Side-chain recognition between a minibinder and a bacterial DUF1841 family protein

The starting design was a helical minibinder of 92 residues that rested its first and third helices against the target, a bacterial DUF1841 family protein.

Target sequence: MHYDPFEVPDPKSWLALDEQERLDLTRDYHRRARIRVPNGAEELHALFHTVVETQIALGDATPAQRTAKRLMDEGLDRHEAIHAIGSVLAEHIHDLMTKPHPSGNRNPAYFAALENLTAESWRQSG

Starting design: SSIKEKIIKFFIQILIFLIQAILNPENREVLESLLDRLERLKRKVEEFIEEIEEDEDDDDDDDEEYIEFLEDFLGQIDGAIEWIEELIEELD

Computed backbone of the complex, before any changes:
Amino acid sequence: MHYDPFEVPDPKSWLALDEQERLDLTRDYHRRARIRVPNGAEELHALFHTVVETQIALGDATPAQRTAKRLMDEGLDRHEAIHAIGSVLAEHIHDLMTKPHPSGNRNPAYFAALENLTAESWRQSG
Amino acid sequence: SSIKEKIIKFFIQILIFLIQAILNPENREVLESLLDRLERLKRKVEEFIEEIEEDEDDDDDDDEEYIEFLEDFLGQIDGAIEWIEELIEELD
Repeated sequence: MHYDPFEVPDPKSWLALDEQERLDLTRDYHRRARIRVPNGAEELHALFHTVVETQIALGDATPAQRTAKRLMDEGLDRHEAIHAIGSVLAEHIHDLMTKPHPSGNRNPAYFAALENLTAESWRQSG
Repeated sequence: SSIKEKIIKFFIQILIFLIQAILNPENREVLESLLDRLERLKRKVEEFIEEIEEDEDDDDDDDEEYIEFLEDFLGQIDGAIEWIEELIEELD
């Protein structure tokens, strides 16, 4: 199996891989595409690709698949859509790690952020 | 540096655990396994801090900065444990 963020991976094949295999595929893409990231950021970049692609492959279990489709309908290419979704996830994880809160299932907040994400808001934030 | 590479691997590990909790917030078995894995990660980080402290090579001023980062990271591991414990309590 070969990873290309501009093409949708087969969901069954993607989900059949273990996490390390997914990381290896995404790392190999970034290496082949000669994407240069700051020292130490290559692994984090690959991780977020694997996670977003896995959520998309899970179909309707998360909003990720329909969000990616919506962002592409609004003018992003697929690679940009993955990055936009990844940014929402990264902010959500950062909030989990840094903010005191009463706790509880924070998935509704993460899912709502995905539903509110637009190509315009992505372009303006970056 | 091999210290920086190890720190990045620790950080990747906690991200994986948090993502699994995000995707499985009502699965007690997964959440309990994540607590055990977080406790093991905490011990690995504590052991790594001790390894850095035992290497008294004065040629690398960055060791103290790495140790401070790792000690803050232990606090983040504790926060993740507390969050997952509260997810489990909500199942009851």

The binder's first helix laid F11, I12, L15, I19 and neighboring side chains across a largely hydrophobic helical surface that included target L44, L47, V51, I93 and M97. The third helix reached target L96 and M97 and, through W83, E86, L87 and E90, the target loop running from S103 to N105. All structures and binding effects described here were computed with a model, and none was measured.

The first candidate carried I16→R, in the first helix, and the modelled interface improved. The isoleucine had packed against target L47. Arginine kept that contact and added a salt bridge to target E19. Its long aliphatic stem can cover a hydrophobic neighbor while its charged tip reaches an acid, which probably explains the gain. This design became the current lead.

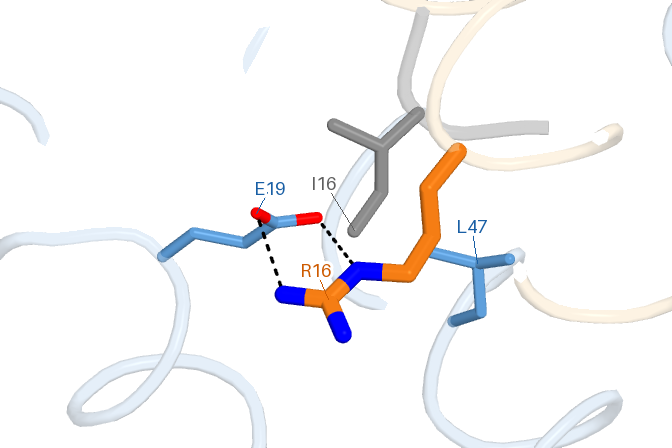
I16→R with target E19 and L47, showing the old side chain in gray, the new one in orange and the target's residues in blue. Here and below, any dashes link polar atoms that lie close in one sampled model; a bond that most other predictions lack is treated as absent in the text.

V30→I, in the second helix, underperformed the current lead in silico and was dropped. Neither valine nor the slightly larger isoleucine made steady contact with the target, so the contacts did not explain the loss.

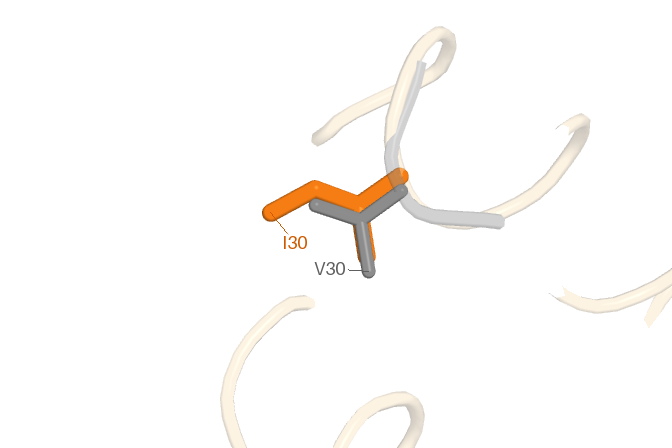
V30→I, with no target residue close enough to be drawn.

Combining L15→V in the first helix with Q76→M and G79→N in the third brought a predicted gain. Leucine 15 had packed on target I93 alone in the current lead, whereas the smaller valine touched L44 and F48 as well. Methionine 76 kept the glutamine's contact with target M97, offering it a less polar partner. Glycine 79 had made no steady contact, but asparagine packed on M97 and hydrogen-bonded to its backbone. Binder P25 lost its contact with target N105. Better nesting of the first helix and the new hydrogen bond were both plausible contributors, though neither was isolated. All three substitutions joined R16 in the current lead.

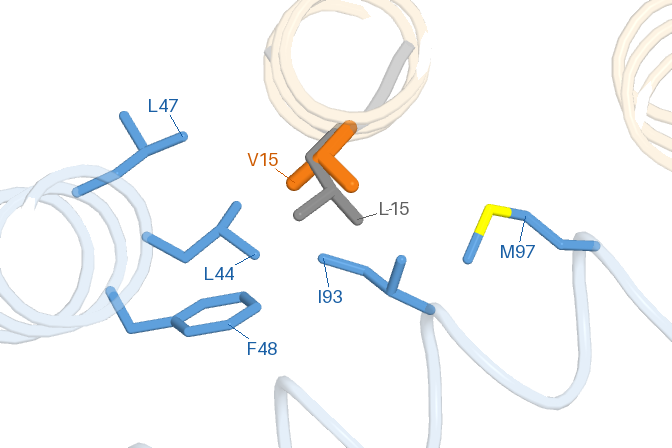
L15→V with target L44, L47, F48, I93 and M97.

With V15→M, R16→M and P25→T, the modelled interface deteriorated. Methionine 15 touched the same target residues as valine, and loop position 25 only grazed target N107 before and after. Methionine 16 lay against target E19 and L47 but, being uncharged, could not form the salt bridge. Binder F11 and I12 also lost contact with target L44. Either the missing ion pair or the loosened packing could have been responsible, and the current lead was kept.

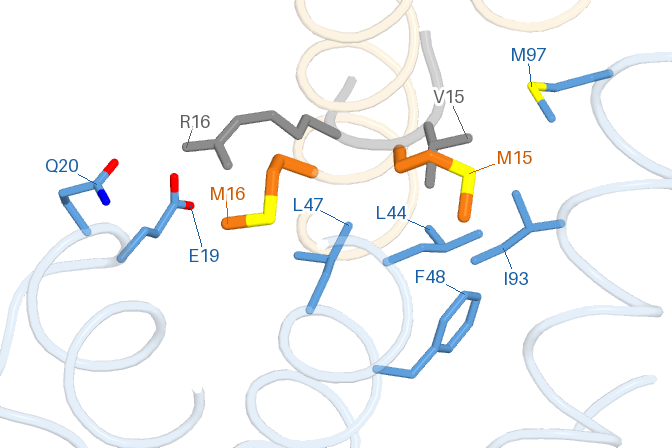
V15→M and R16→M with target residues including E19, L44, L47, F48, I93 and M97.

The next candidate, I22→W and L23→K in the first helix with E82→Y in the third, suffered a large predicted loss. Isoleucine 22 had packed on target H92, I93 and L96 and made a backbone hydrogen bond to N107. Tryptophan instead packed on target L89, H92, N107 and Y110, with hydrogen bonds to H92 and N107. Lysine 23 gave up the leucine's contact with target Q55, while tyrosine 82 lay on target H101 and P102, where glutamate had scarcely reached. Despite further new packing elsewhere, the salt bridge from binder R16 to target E19 disappeared. The bulky rings may have shifted the binder at the expense of that pair. None of these substitutions was kept.

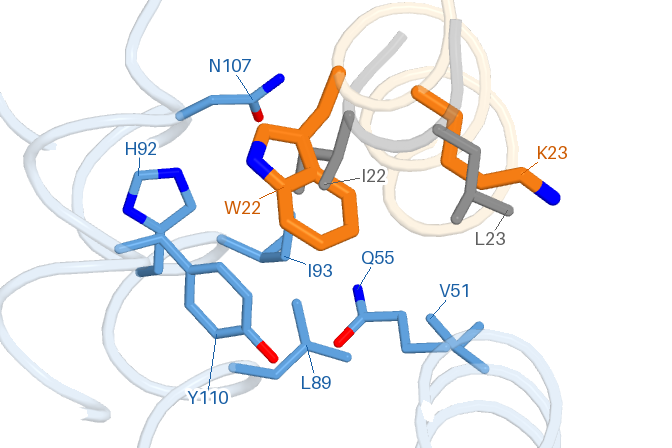
I22→W and L23→K with target residues including Q55, L89, H92, I93, N107 and Y110.

E90→D, near the end of the third helix, left the modelled interface essentially unchanged. Glutamate had packed on target G104, and the shorter aspartate only brushed G104 and N105. That packing seemed to contribute little, and the current lead retained E90.

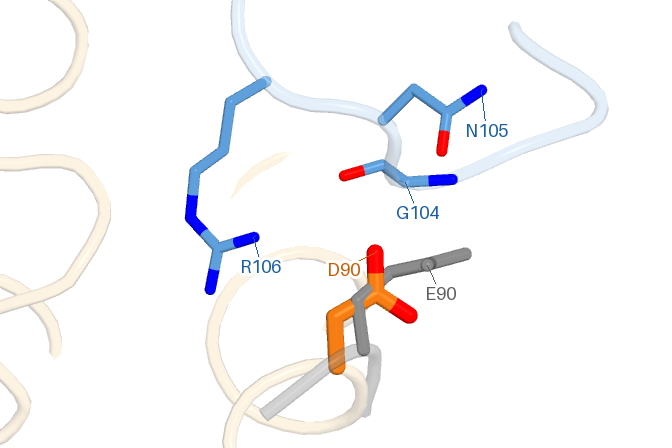
E90→D with target G104, N105 and R106.

The charge reversal E85→K, also in the third helix, was neutral in silico and was not adopted. Neither side chain engaged the target steadily. Binder E90 gained a hydrogen bond to the backbone of target N105, without any evident benefit.

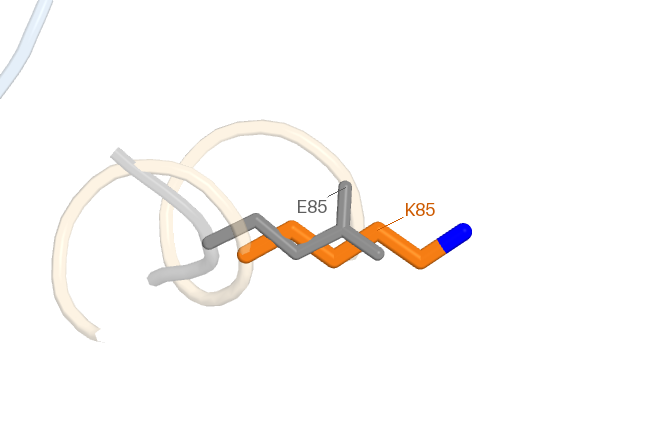
E85→K, with no target residue near enough to appear.

Shortening a first-helix side chain with I22→V produced neither a predicted gain nor a loss. Valine gave up the packing on target H92, I93 and L96 but preserved the backbone hydrogen bond to N107. Binder V15, L18 and I19 picked up contacts with target M97, I93 and F48, respectively, while binder N79 stopped packing on M97. The redistribution may have compensated for the smaller side chain. The current lead kept I22.

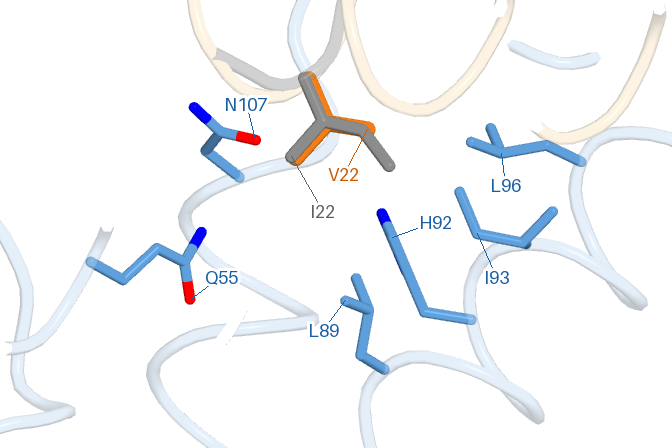
I22→V with target Q55, L89, H92, I93, L96 and N107.

A candidate bearing E86→I in the third helix performed on a par with the current lead in silico. Glutamate had hydrogen-bonded to the backbone of target G104, and isoleucine, which has no polar group to do so, packed on target H101 instead. Binder N79 and E82 also gained contacts with H101, and binder I22 exchanged target I93 for Y110. Polar and nonpolar contacts here appeared to trade about evenly, and E86 stayed.

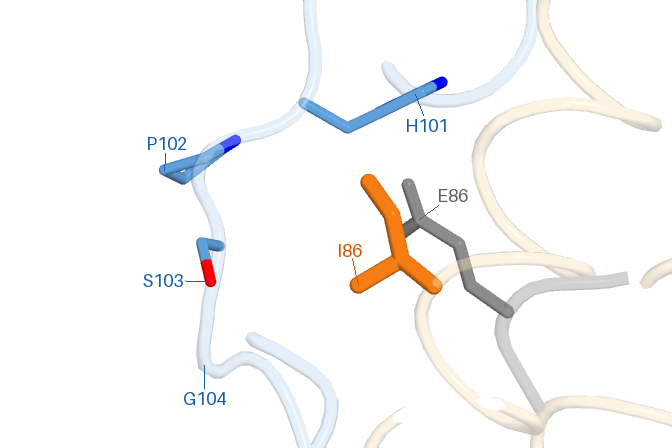
E86→I with target H101, P102, S103 and G104.

L23→T and N24→Y, where the first helix ran into a loop, gave a predicted loss and were set aside. Leucine had packed on target Q55, whereas threonine merely skimmed V51, Q55 and L58. Asparagine had made no steady contact, and tyrosine hardly reached target T54. A large ring left without a real partner may have been a liability, but the two effects could not be separated.

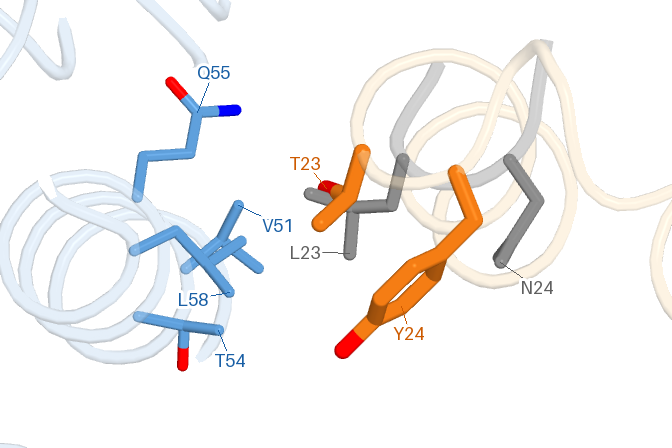
L23→T and N24→Y with target V51, T54, Q55 and L58.

The modelled interface held level with F11→I and E90→I. In the first helix, phenylalanine had packed on target L44 and M97, while isoleucine made only glancing contact with L44. In the third, isoleucine 90 kept the contact with target G104 and added R106. Either both changes mattered little or they offset each other, and neither was carried forward.

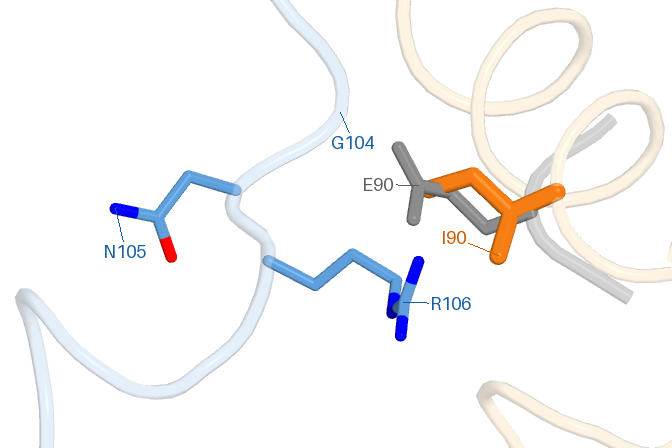
E90→I with target G104, N105 and R106.

Together, R16→F, N79→H and E82→K underperformed the current lead by a wide margin in silico. Phenylalanine 16 rested against target E19 with no charge to pair with it, and the contact with target L47 was gone. Histidine 79 still packed on target M97, but its hydrogen bond went to the backbone of K99 instead of M97. Lysine 82 lost the glutamate's faint contact with target H101, and binder I12 came away from target L44. Forfeiting both roles of the arginine probably contributed, although the altered hydrogen bond may have added to the cost. The candidate was discarded.

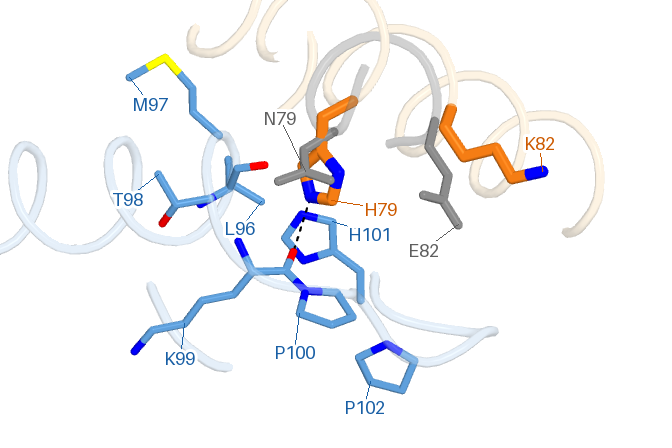
N79→H and E82→K with the target segment from L96 to P102.

E82→I with E90→W made no appreciable difference to the modelled interface. Isoleucine 82 had no steady partner, and tryptophan 90, despite its size, only grazed target G104 and N105, where glutamate had packed on G104. This loop seemed to offer no pocket for the added hydrophobic bulk, and the current lead stood.

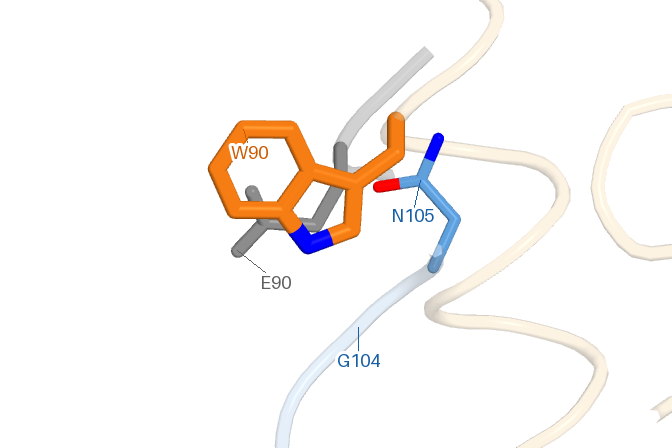
E90→W with target G104 and N105.

L23→T, this time paired with W83→F in the third helix, outperformed the current lead in silico. Threonine lost the leucine's contact with target Q55 and found no steady replacement. Tryptophan had packed on target L96 and P102 and hydrogen-bonded to the backbone of G104. Phenylalanine, unable to donate that bond, packed on target L96, H101 and R106. Along the first helix, I8, L18 and I19 gained contacts with target G40, I93 and F48, respectively, while I22 lost I93. The smaller ring may have let the helices settle more favorably, though a contribution from threonine could not be excluded. Both substitutions entered the current lead.

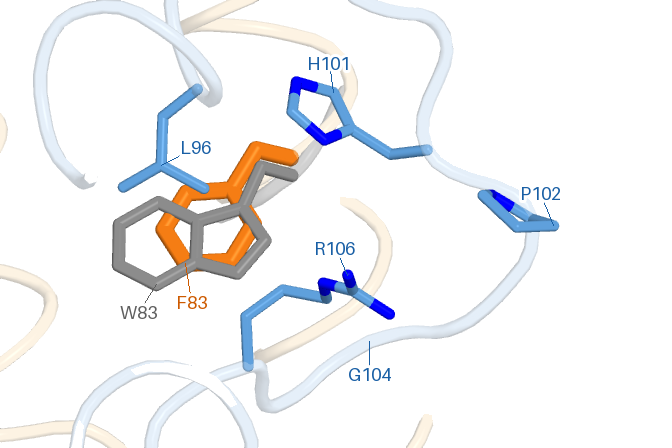
W83→F with target L96, H101, P102, G104 and R106.

When N79→Q was combined with the reversion F83→W, the modelled interface deteriorated. Glutamine, one methylene longer than asparagine, still packed on target M97 but hydrogen-bonded to the backbone of K99 instead, as histidine had. Tryptophan regained the bond to target G104 and kept L96 and R106, but lost H101. Some packing appeared elsewhere, yet binder L18 lost target L96, and binder I19 lost target F48 and I93. The result fitted a preference for the smaller residue at one or both positions, and the current lead was retained.

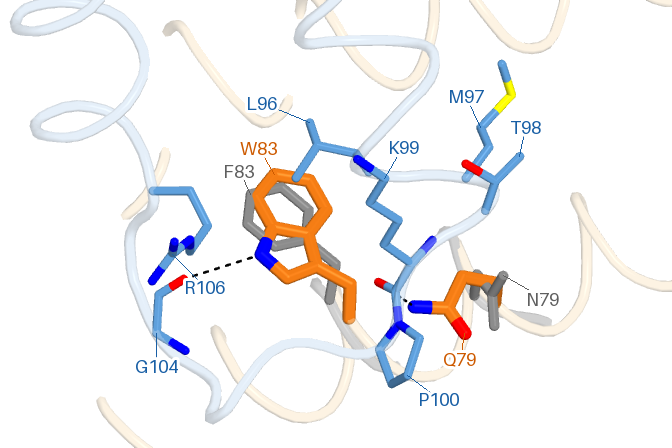
N79→Q and F83→W with target residues including L96, M97, K99, G104 and R106.

F11→L and E86→D were jointly neutral in silico and were not kept. Leucine preserved the phenylalanine's contacts with target L44 and M97, suggesting that an aromatic ring was unnecessary there. Aspartate lost the glutamate's packing on target H101 and lay just within reach of P102, S103 and G104.

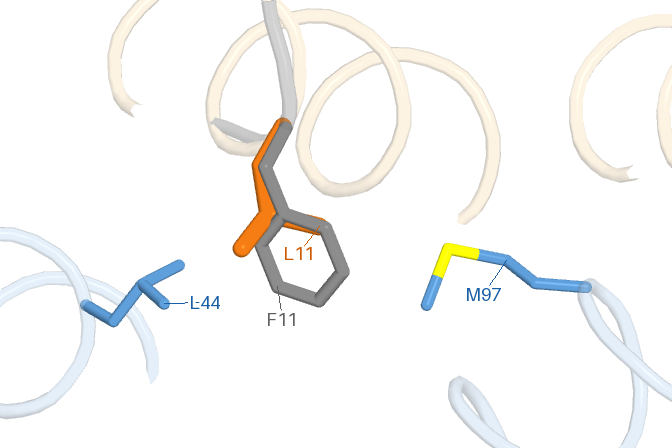
F11→L with target L44 and M97.

The best design overall thus carried L15→V, I16→R, L23→T, Q76→M, G79→N and W83→F. It far outperformed the starting design in silico, and its interface was predicted with confidence.

Final design: SSIKEKIIKFFIQIVRFLIQAITNPENREVLESLLDRLERLKRKVEEFIEEIEEDEDDDDDDDEEYIEFLEDFLGMIDNAIEFIEELIEELD

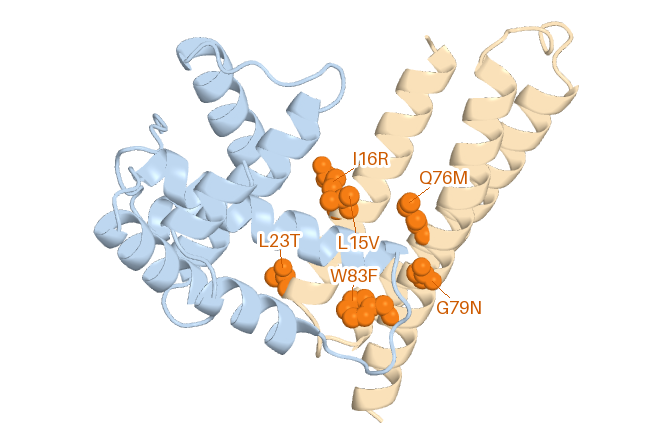
The whole final complex, with the target in pale blue, the binder in pale orange and the side chains that differ from the start as orange spheres.

For this target, the predictions favored a first helix with nonpolar side chains at binder positions 11, 15, 18 and 19, covering target L44, L47, F48, V51, I93, L96 and M97. Valine sufficed at 15, and leucine could stand in at 11. Beside that patch, the clearest preference was for arginine at binder position 16, packed on target L47 and paired with E19. Every candidate that lost this salt bridge underperformed in silico, although each carried several substitutions.

On the third helix, the predictions favored methionine at 76 against target M97, asparagine at 79 bonded to the M97 backbone, and phenylalanine at 83 against target L96, H101 and R106, each supported only in combination with other changes. Binder positions 85, 86 and 90 tolerated varied chemistry, and 22 accepted isoleucine or valine with its backbone bond to target N107 intact. The choices to avoid, on the same computed evidence, were isoleucine at 30 and, less certainly because they came in groups, an uncharged residue at 16, a larger one at 79 and bulky aromatics at 22 or 24.